Interviewer: The target is the energy transducer TonB from Pedobacter, possibly just one domain of it: MKKIALILLVSILGYHLGQAQTTTKGDELYSFVALKNPPQFPGGLPKFYKFLSDNLKYPAAARAKNIKGNVFASFVIEKDGSLGDIKILRGLGSGTEEEAERVLKSSPKWKPGSLNGKPVRTQYNIPIKFFPN

The starting nanobody, numbered sequentially like the target, is: EVQLVESGGGLVQPGGSLRLSCAASGRGVDYFDYGWFRQAPGKGRELVASIGAGSDFTYYPDSVEGRFTISRDNAKRMVYLQMNSLRAEDTAVYYCAAGVLADGKFEPLYWGQGTQVTVSS

Backbone model:
């Protein structure tokens, strides 16, 4: 077997040779906004935003400081429709990050996104509104 | 906290090309969506390119489509703007922004300091 070292002259891939359990194919992550068949929350995206709104518990510490605004989160809708890899991109402090994470973890399963008839993992970035009342 | 540092601006002749770079550092930089904005003298900031976290979605307004290309390299934590066929009206300060693509709009959350691009003969 040749190591091309990519012979520097050739960038390449000298590993297409029958071994290969790289990170497996099928772990590729797609953007929600890019898919023709994106993930679907039960009843559609308006119901997802209502789910967030109905289940969000405004933290007492945030209320005491009159904190208002959006917490921005990233999460993955997995091939089985569960949500994982929840990251807070920008929070407001005072428990809002933890609350956004808690509500997202409580999501029912989604119908996963698909590409060429197969389910795919999909990343979705959203604002979550934290306003009193 | 996210920090963004742009580089690669300069003076270029009409019809020329320039590549801007944005180095991102801080927590969670791989998960953001990114955009390039520009601000000409006396005008507001205008989005000229955006790219999704998966790199599989890009958007360009008509004024630059076909001439500008955004890309990202998560391993290097870099975002790029390749600008070709530059025109005098492309003269502006160019800003990198980390943000969120939601509802068909890019919401900037963090900004770089900007890099000047001047297109002049």
């Amino acid at each position: 077997m040749k190591k091309i070292a990519l012979i520097l002259l050739v960038s390449i891939l000298g590993y297409h040779l029958g071994q290969a359990q790289t990170t497996t194919k099928g772990d590729e992550l797609y953007s929600f906004v890019a898919l023709k068949n994106p993930p679907q929350f039960p009843g559609g995206l308006p119901k997802f935003y209502k789910f967030l709104s109905d289940n969000l518990k405004y933290p007492a510490a945030a209320r005491a400081k009159n904190i208002k605004g959006n917490v921005f989160a990233s999460f993955v809708i997995e091939k089985d429709g569960s949500l994982g890899d929840i990251k807070i991109l920008r929070g407001l402090g005072s428990g809002t990050e933890e609350e956004a994470e808690r509500v997202l973890k409580s999501s029912p399963k989604w119908k996963p996104g698909s590409l060429n008839g197969k389910p795919v993992r999909t990343q979705y970035n959203i604002p979550i509104k934290f306003f009193p009342n | 906290e996210v920090q963004l540092v742009e580089s690669g601006g300069g003076l270029v002749q009409p019809g020329g090309s320039l590549r801007l770079s944005c180095a991102a550092s801080g927590r969670g930089v791989d998960y953001f969506d990114y955009g390039w904005f520009r601000q000409a003298p006396g005008k507001g900031r205008e989005l000229v390119a955006s790219i999704g976290a998966g790199s599989d979605f890009t958007y360009y307004p008509d004024s630059v489509e076909g001439r500008f290309t955004i890309s990202r390299d998560n391993a290097k934590r870099m975002v790029y703007l390749q600008m070709n066929s530059l025109r005098a009206e492309d003269t502006a300060v160019y800003y990198c922004a980390a943000g969120v693509l939601a509802d068909g709009k890019f919401e900037p959350l963090y900004w770089g300091q900007g890099t000047q691009v001047t297109v002049s003969s």

Designer: Every structure and binding outcome here is computed, not measured.

Interviewer: The nanobody's F32, in CDR1, rests against target L89. Does F32W strengthen binding?

Designer: No, predicted binding weakens. Tryptophan reaches target F72 and R90 too, but nanobody E107 loses F72 and L109 loses its backbone hydrogen bond to R90. The larger ring probably crowds CDR3.

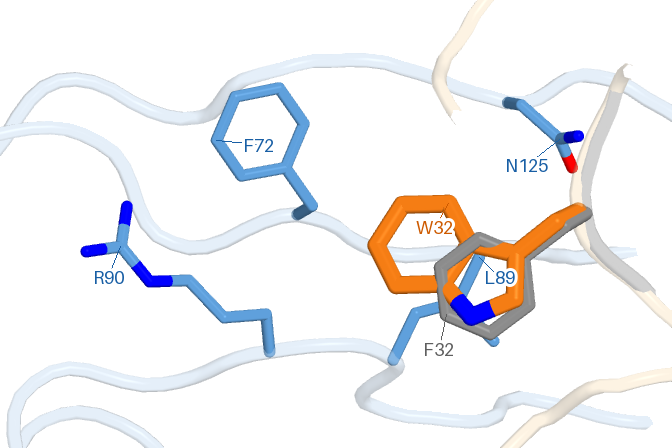
F32W beside target F72, L89 and R90, with the old side chain gray, the new one orange and target residues blue. In every panel, a dashed line is a polar contact in that particular model; only those that persist from model to model count as bonds in the text.

Interviewer: Take Y31F, F32E and L109T. Y31 touches target K87, and its backbone bonds to Q123 and N125. F32 meets target L89, while L109, in CDR3, meets F72 and R90. True or false: this variant and the working design bind about equally.

Designer: False; predicted binding is far worse, with no reliable pose. Putting polar groups against a greasy patch may hurt, but no single replacement can be blamed.

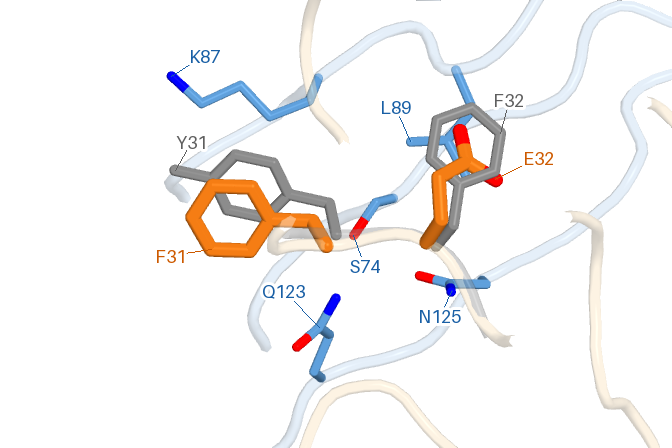
Y31F and F32E overlaid on the earlier pose, near target K87, L89 and Q123.

Interviewer: D103, in CDR3, has no lasting target contact. Characterise the outcome of D103W.

Designer: Essentially unchanged predicted binding. Tryptophan leans on Y49 in a target helix, apparently for little gain, so D103 stays.

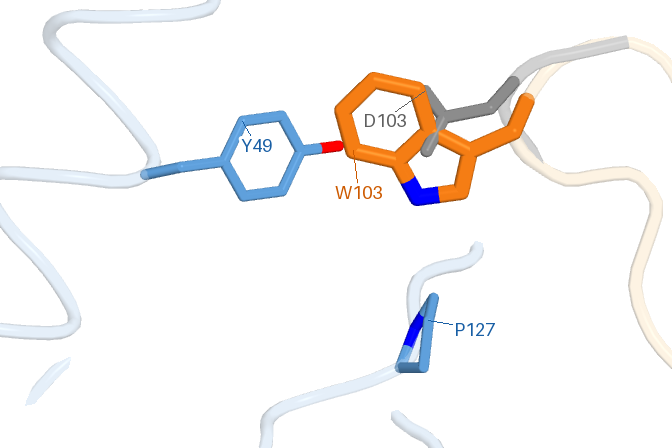
D103W with target Y49 and P127.

Interviewer: In CDR1, G28 grazes target L89 and D33 hydrogen-bonds to N125. In CDR3, V100 sits against target F72 and N125. Do G28Y, D33S and V100Y together improve binding?

Designer: No, predicted binding falls sharply, and the placement becomes uncertain. Added bulk or the loss of aspartate could be responsible.

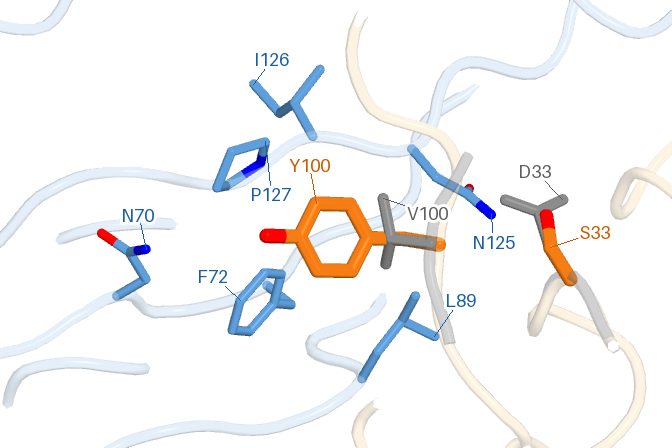
V100Y and D33S overlaid on the earlier pose, near target F72 and N125.

Interviewer: Next come Y31V, G54D and F57E. Y31 lies against target K87. In CDR2, G54's backbone bonds to target S31, and F57 covers V33 and A34. Is binding about equal to the working design's?

Designer: No, it is predicted to be much worse, without a trustworthy pose. Charge probably suits that nonpolar helix surface poorly, though the replacements aren't separated.

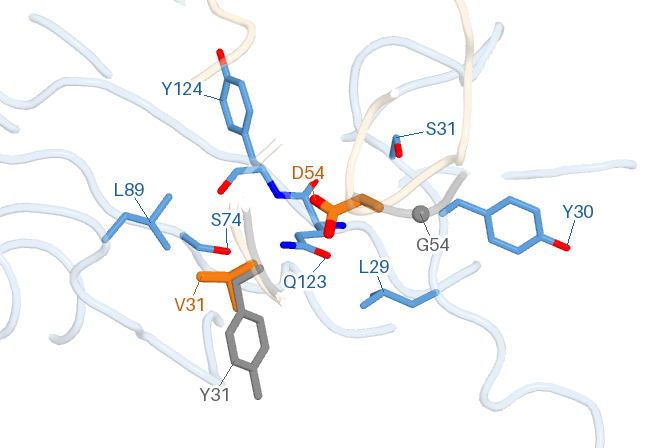
Y31V and G54D overlaid on the earlier pose, near target S31, S74 and Q123.

Interviewer: Y31 meets target K87, D33 bonds to N125, and CDR3's Y110 lies against R90. How would you characterise Y31F, D33S and Y110T together?

Designer: Severely impaired predicted binding, with no settled pose. Losing both aspartate and the ring against target R90 may be too costly.

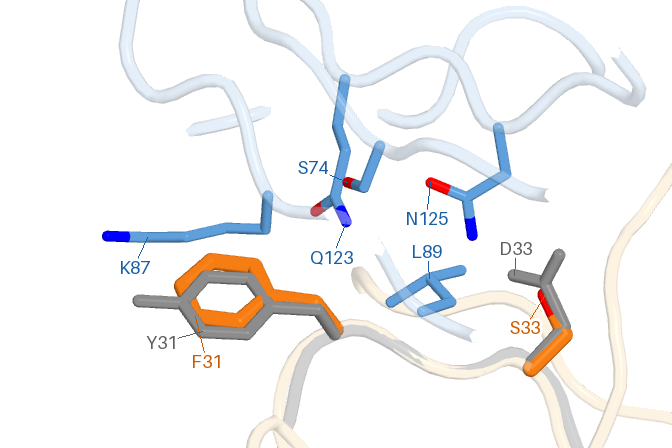
Y31F and D33S overlaid on the earlier pose, near target K87 and N125.

Interviewer: F57 covers target V33 and A34, V100 meets F72 and N125, and Y110 meets R90. Do F57R, V100Y and Y110A bring stronger binding?

Designer: No, predicted binding weakens greatly, and no dependable pose emerges. Three packing sites change at once, so the cause is unclear.

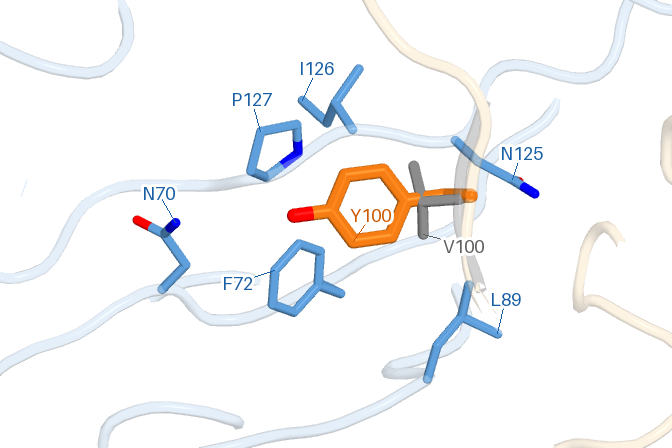
V100Y overlaid on the earlier pose, near target F72, N125 and I126.

Interviewer: F32K, F57T and V100A alter the side chains against target L89, V33 and F72, respectively. True or false: binding stays about equal.

Designer: False; it is predicted to be far worse, with the pose unresolved. Each replacement removes hydrophobic surface, a plausible combined cause.

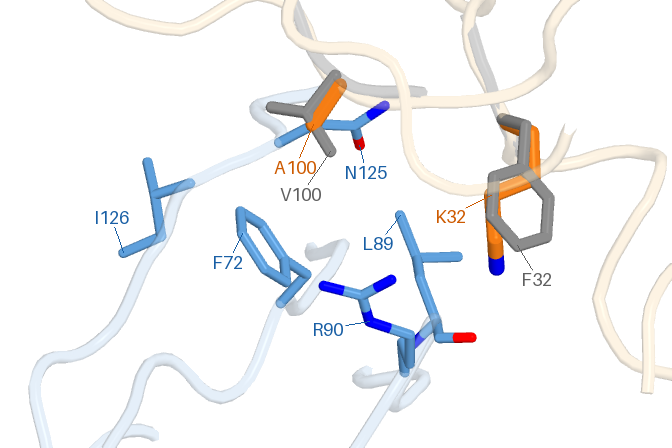
V100A and F32K overlaid on the earlier pose, near target F72 and L89.

Interviewer: Y110 rests on target R90. Characterise Y110F alone.

Designer: Impaired predicted binding. Phenylalanine only brushes target L89 and R90, and nanobody L109 loses its backbone bond to R90. The tyrosine hydroxyl may help seat this stretch of CDR3.

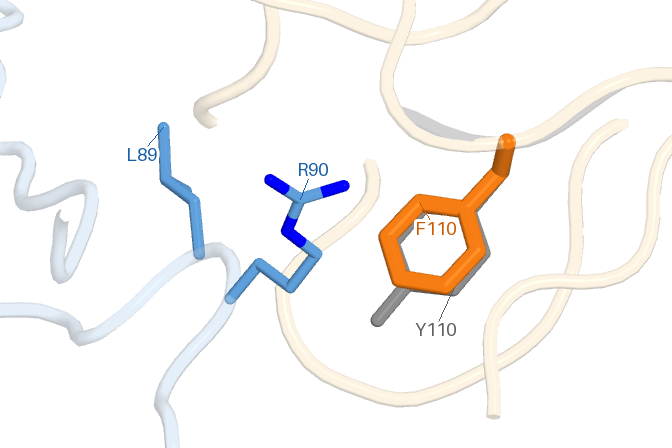
Y110F near target L89 and R90, with the old binder overlaid on the new pose.

Interviewer: D33 hydrogen-bonds to target N125. Does D33H strengthen binding?

Designer: No, predicted binding drops steeply. The pose shifts and histidine hardly reaches target Q123 and N125. Nanobody Y110 gains a bond to target L89's backbone, but aspartate's compact hydrogen-bond acceptor seems more valuable.

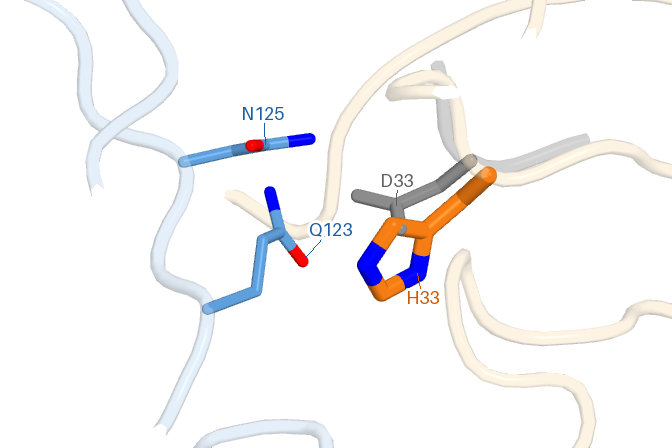
D33H with target Q123 and N125.

Interviewer: L109 nestles against target F72 and R90, its backbone bonding to R90. True or false: L109F binds about as well as the working design.

Designer: False; it is predicted to bind far worse, with no reliable pose. A rigid ring may not fit where leucine does, even though both are hydrophobic.

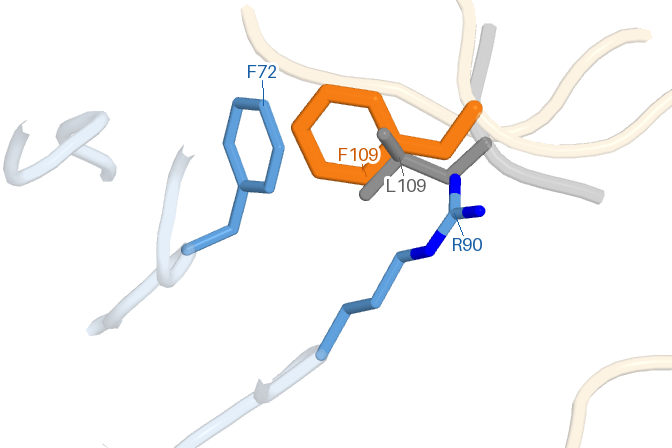
L109F with target F72 and R90.

Interviewer: L101, in CDR3, only skims target V33 and N125. Characterise L101N.

Designer: Improved predicted binding, so L101N enters the working design. Asparagine skims the same residues, leaving the gain unexplained by contacts.

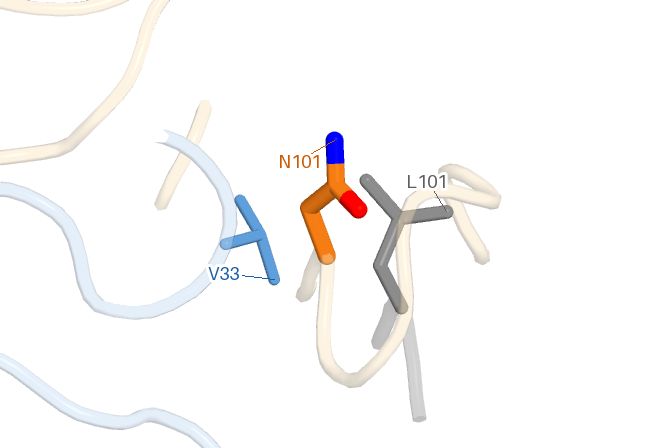
L101N with target V33.

Interviewer: T58, in CDR2, makes no persistent target contact. Does T58L bring stronger binding?

Designer: Yes, stronger binding is predicted, and the replacement is kept. Leucine settles on target V33 and A34, and nanobody A102 gains I126. The added hydrophobic contact apparently outweighs nanobody D56 loosening its hold on target Y30 and S31.

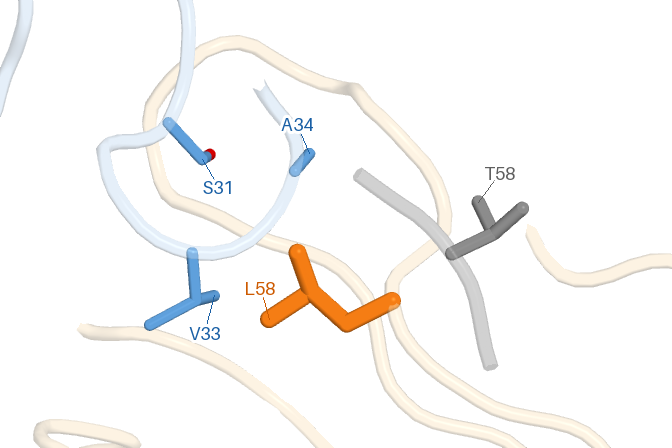
T58L near target S31, V33 and A34, with the old binder overlaid on the new pose.

Interviewer: Consider G28L, A102T and P108T. G28 grazes target L89. In CDR3, A102 touches target I126 and bonds through its backbone to Y124, while P108 has no lasting contact. True or false: binding stays about equal.

Designer: False; predicted binding improves, and all three carry forward. L28 covers target K87 and L89. T102 lies along target Y124, I126 and P127 and bonds to N125's backbone, while T108 stays uninvolved. Nanobody Y31 gains a hydrogen bond to target D85, D56 regains one to S31, and L58 loses V33. Fuller coverage of the strands may explain the gain, but the credit belongs to the set.

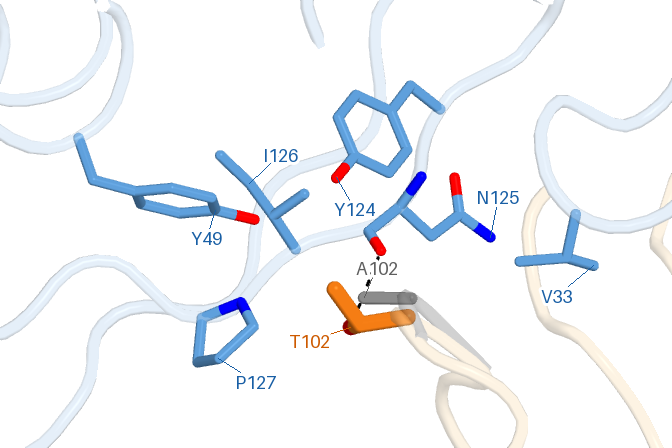
A102T near target Y124, N125, I126 and P127, with the old binder overlaid on the new pose.

Interviewer: L28 now covers target K87 and L89, CDR3's E107 touches F72, and Y110 meets R90. Characterise L28D, E107K and Y110W together.

Designer: Greatly impaired predicted binding, with no convincing pose. Lysine near target R90 might be repelled, but lost leucine packing or tryptophan's bulk could also matter.

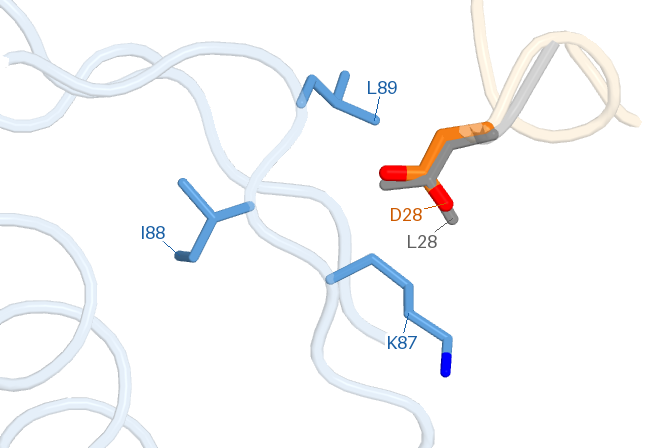
L28D overlaid on the earlier pose, near target K87, I88 and L89.

Interviewer: Y31's side chain meets target S74, D85 and K87. D56, in CDR2, bonds to target S31, and L109 meets F72 and R90. Do Y31W, D56V and L109Q strengthen binding?

Designer: No, predicted binding is far weaker. W31 adds target V76 but loses the D85 hydrogen bond, V56 trades the S31 bonds for contact with A34, and Q109 no longer bonds to R90 through its backbone. Nanobody T102 also loses its bond to target N125. The new packing seemingly cannot repay those losses.

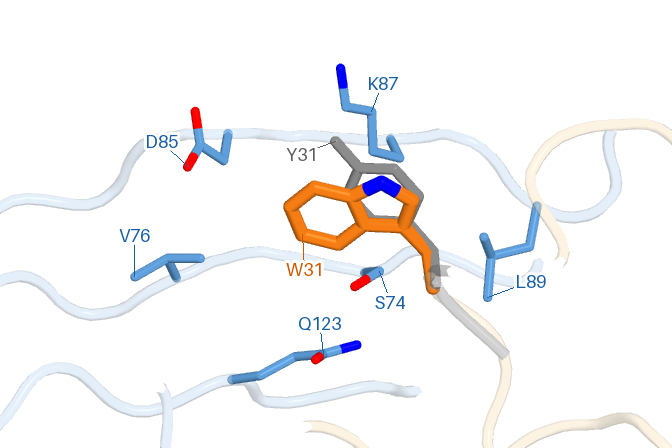
Y31W with target S74, V76, D85 and K87.

Interviewer: Y31N alone replaces that ring against target S74, D85 and K87. True or false: binding stays about equal.

Designer: True, about equal in the predictions, and Y31 stays. The side-chain contacts vanish, as does one bond from nanobody D56 to target S31, but the backbone bonds to target Q123 and N125 survive. They may matter more than the ring.

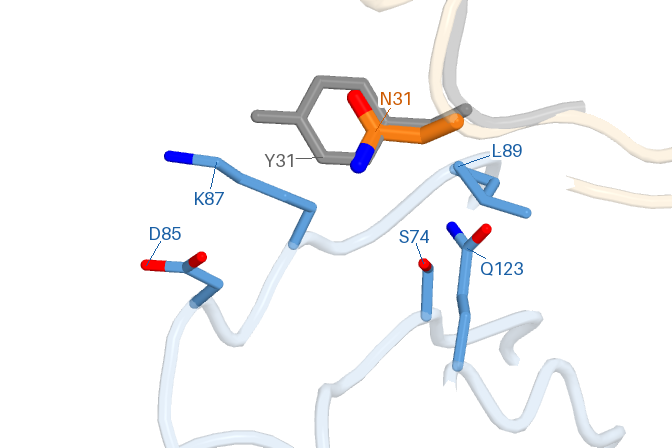
Y31N with target S74, D85, K87 and Q123.

Interviewer: D33 still bonds to target N125. Characterise D33Y.

Designer: Impaired predicted binding. The pose shifts, tyrosine bonds to target S31 instead, and nanobody T102 loses its bond to N125's backbone. As with histidine, a ring seems unable to take over aspartate's role.

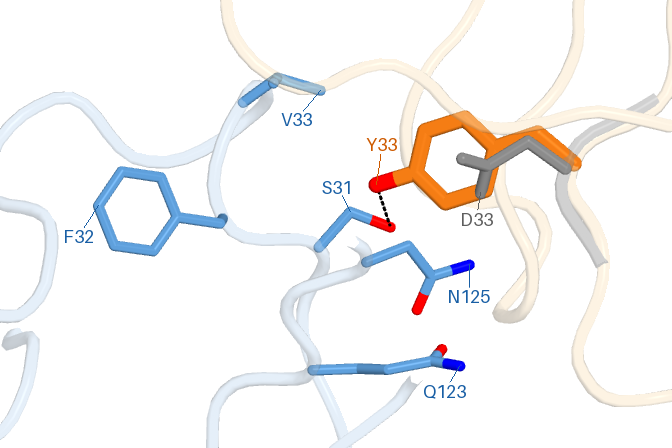
D33Y with target S31, V33 and N125.

Interviewer: Which design is best overall?

Designer: The one carrying G28L, T58L, L101N, A102T and P108T, predicted to bind far better than the start, with a confidently modelled interface: EVQLVESGGGLVQPGGSLRLSCAASGRLVDYFDYGWFRQAPGKGRELVASIGAGSDFLYYPDSVEGRFTISRDNAKRMVYLQMNSLRAEDTAVYYCAAGVNTDGKFETLYWGQGTQVTVSS

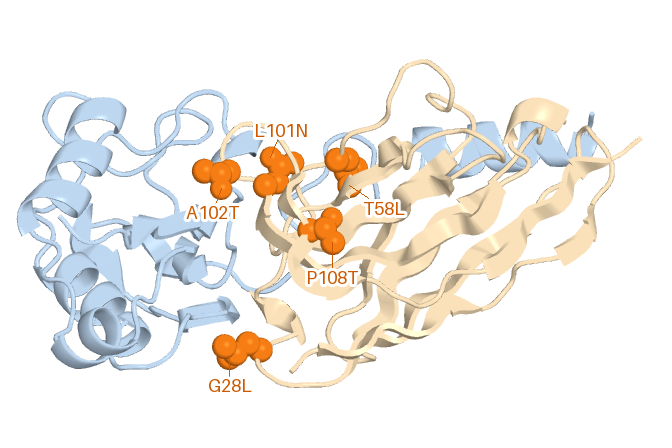
The final complex, target pale blue and nanobody pale orange, with side chains that differ from the start as orange spheres.

Interviewer: What does this target want from a binder?

Designer: The predictions favor hydrogen bonds along the target strand from Q123 to P127, supplied by nanobody position 31's backbone, aspartate at 33 and threonine at 102. Around target F72, L89 and R90, they favor closely fitted side chains: F32, L109 and Y110 with its hydroxyl, supported by V100 and L28. CDR2 appears to need hydrophobic cover for target V33 and A34, with D56 bonding to S31, and asparagine beats leucine at nanobody position 101. The evidence for nanobody positions 28, 56, 57, 100 and 102 comes from contacts and combined replacements, so it is less certain.

The predictions argue against rings at nanobody position 33, greater bulk at 32 or 109, and disturbing several packing sites together. Extra contacts can count for little when they displace established hydrogen bonds.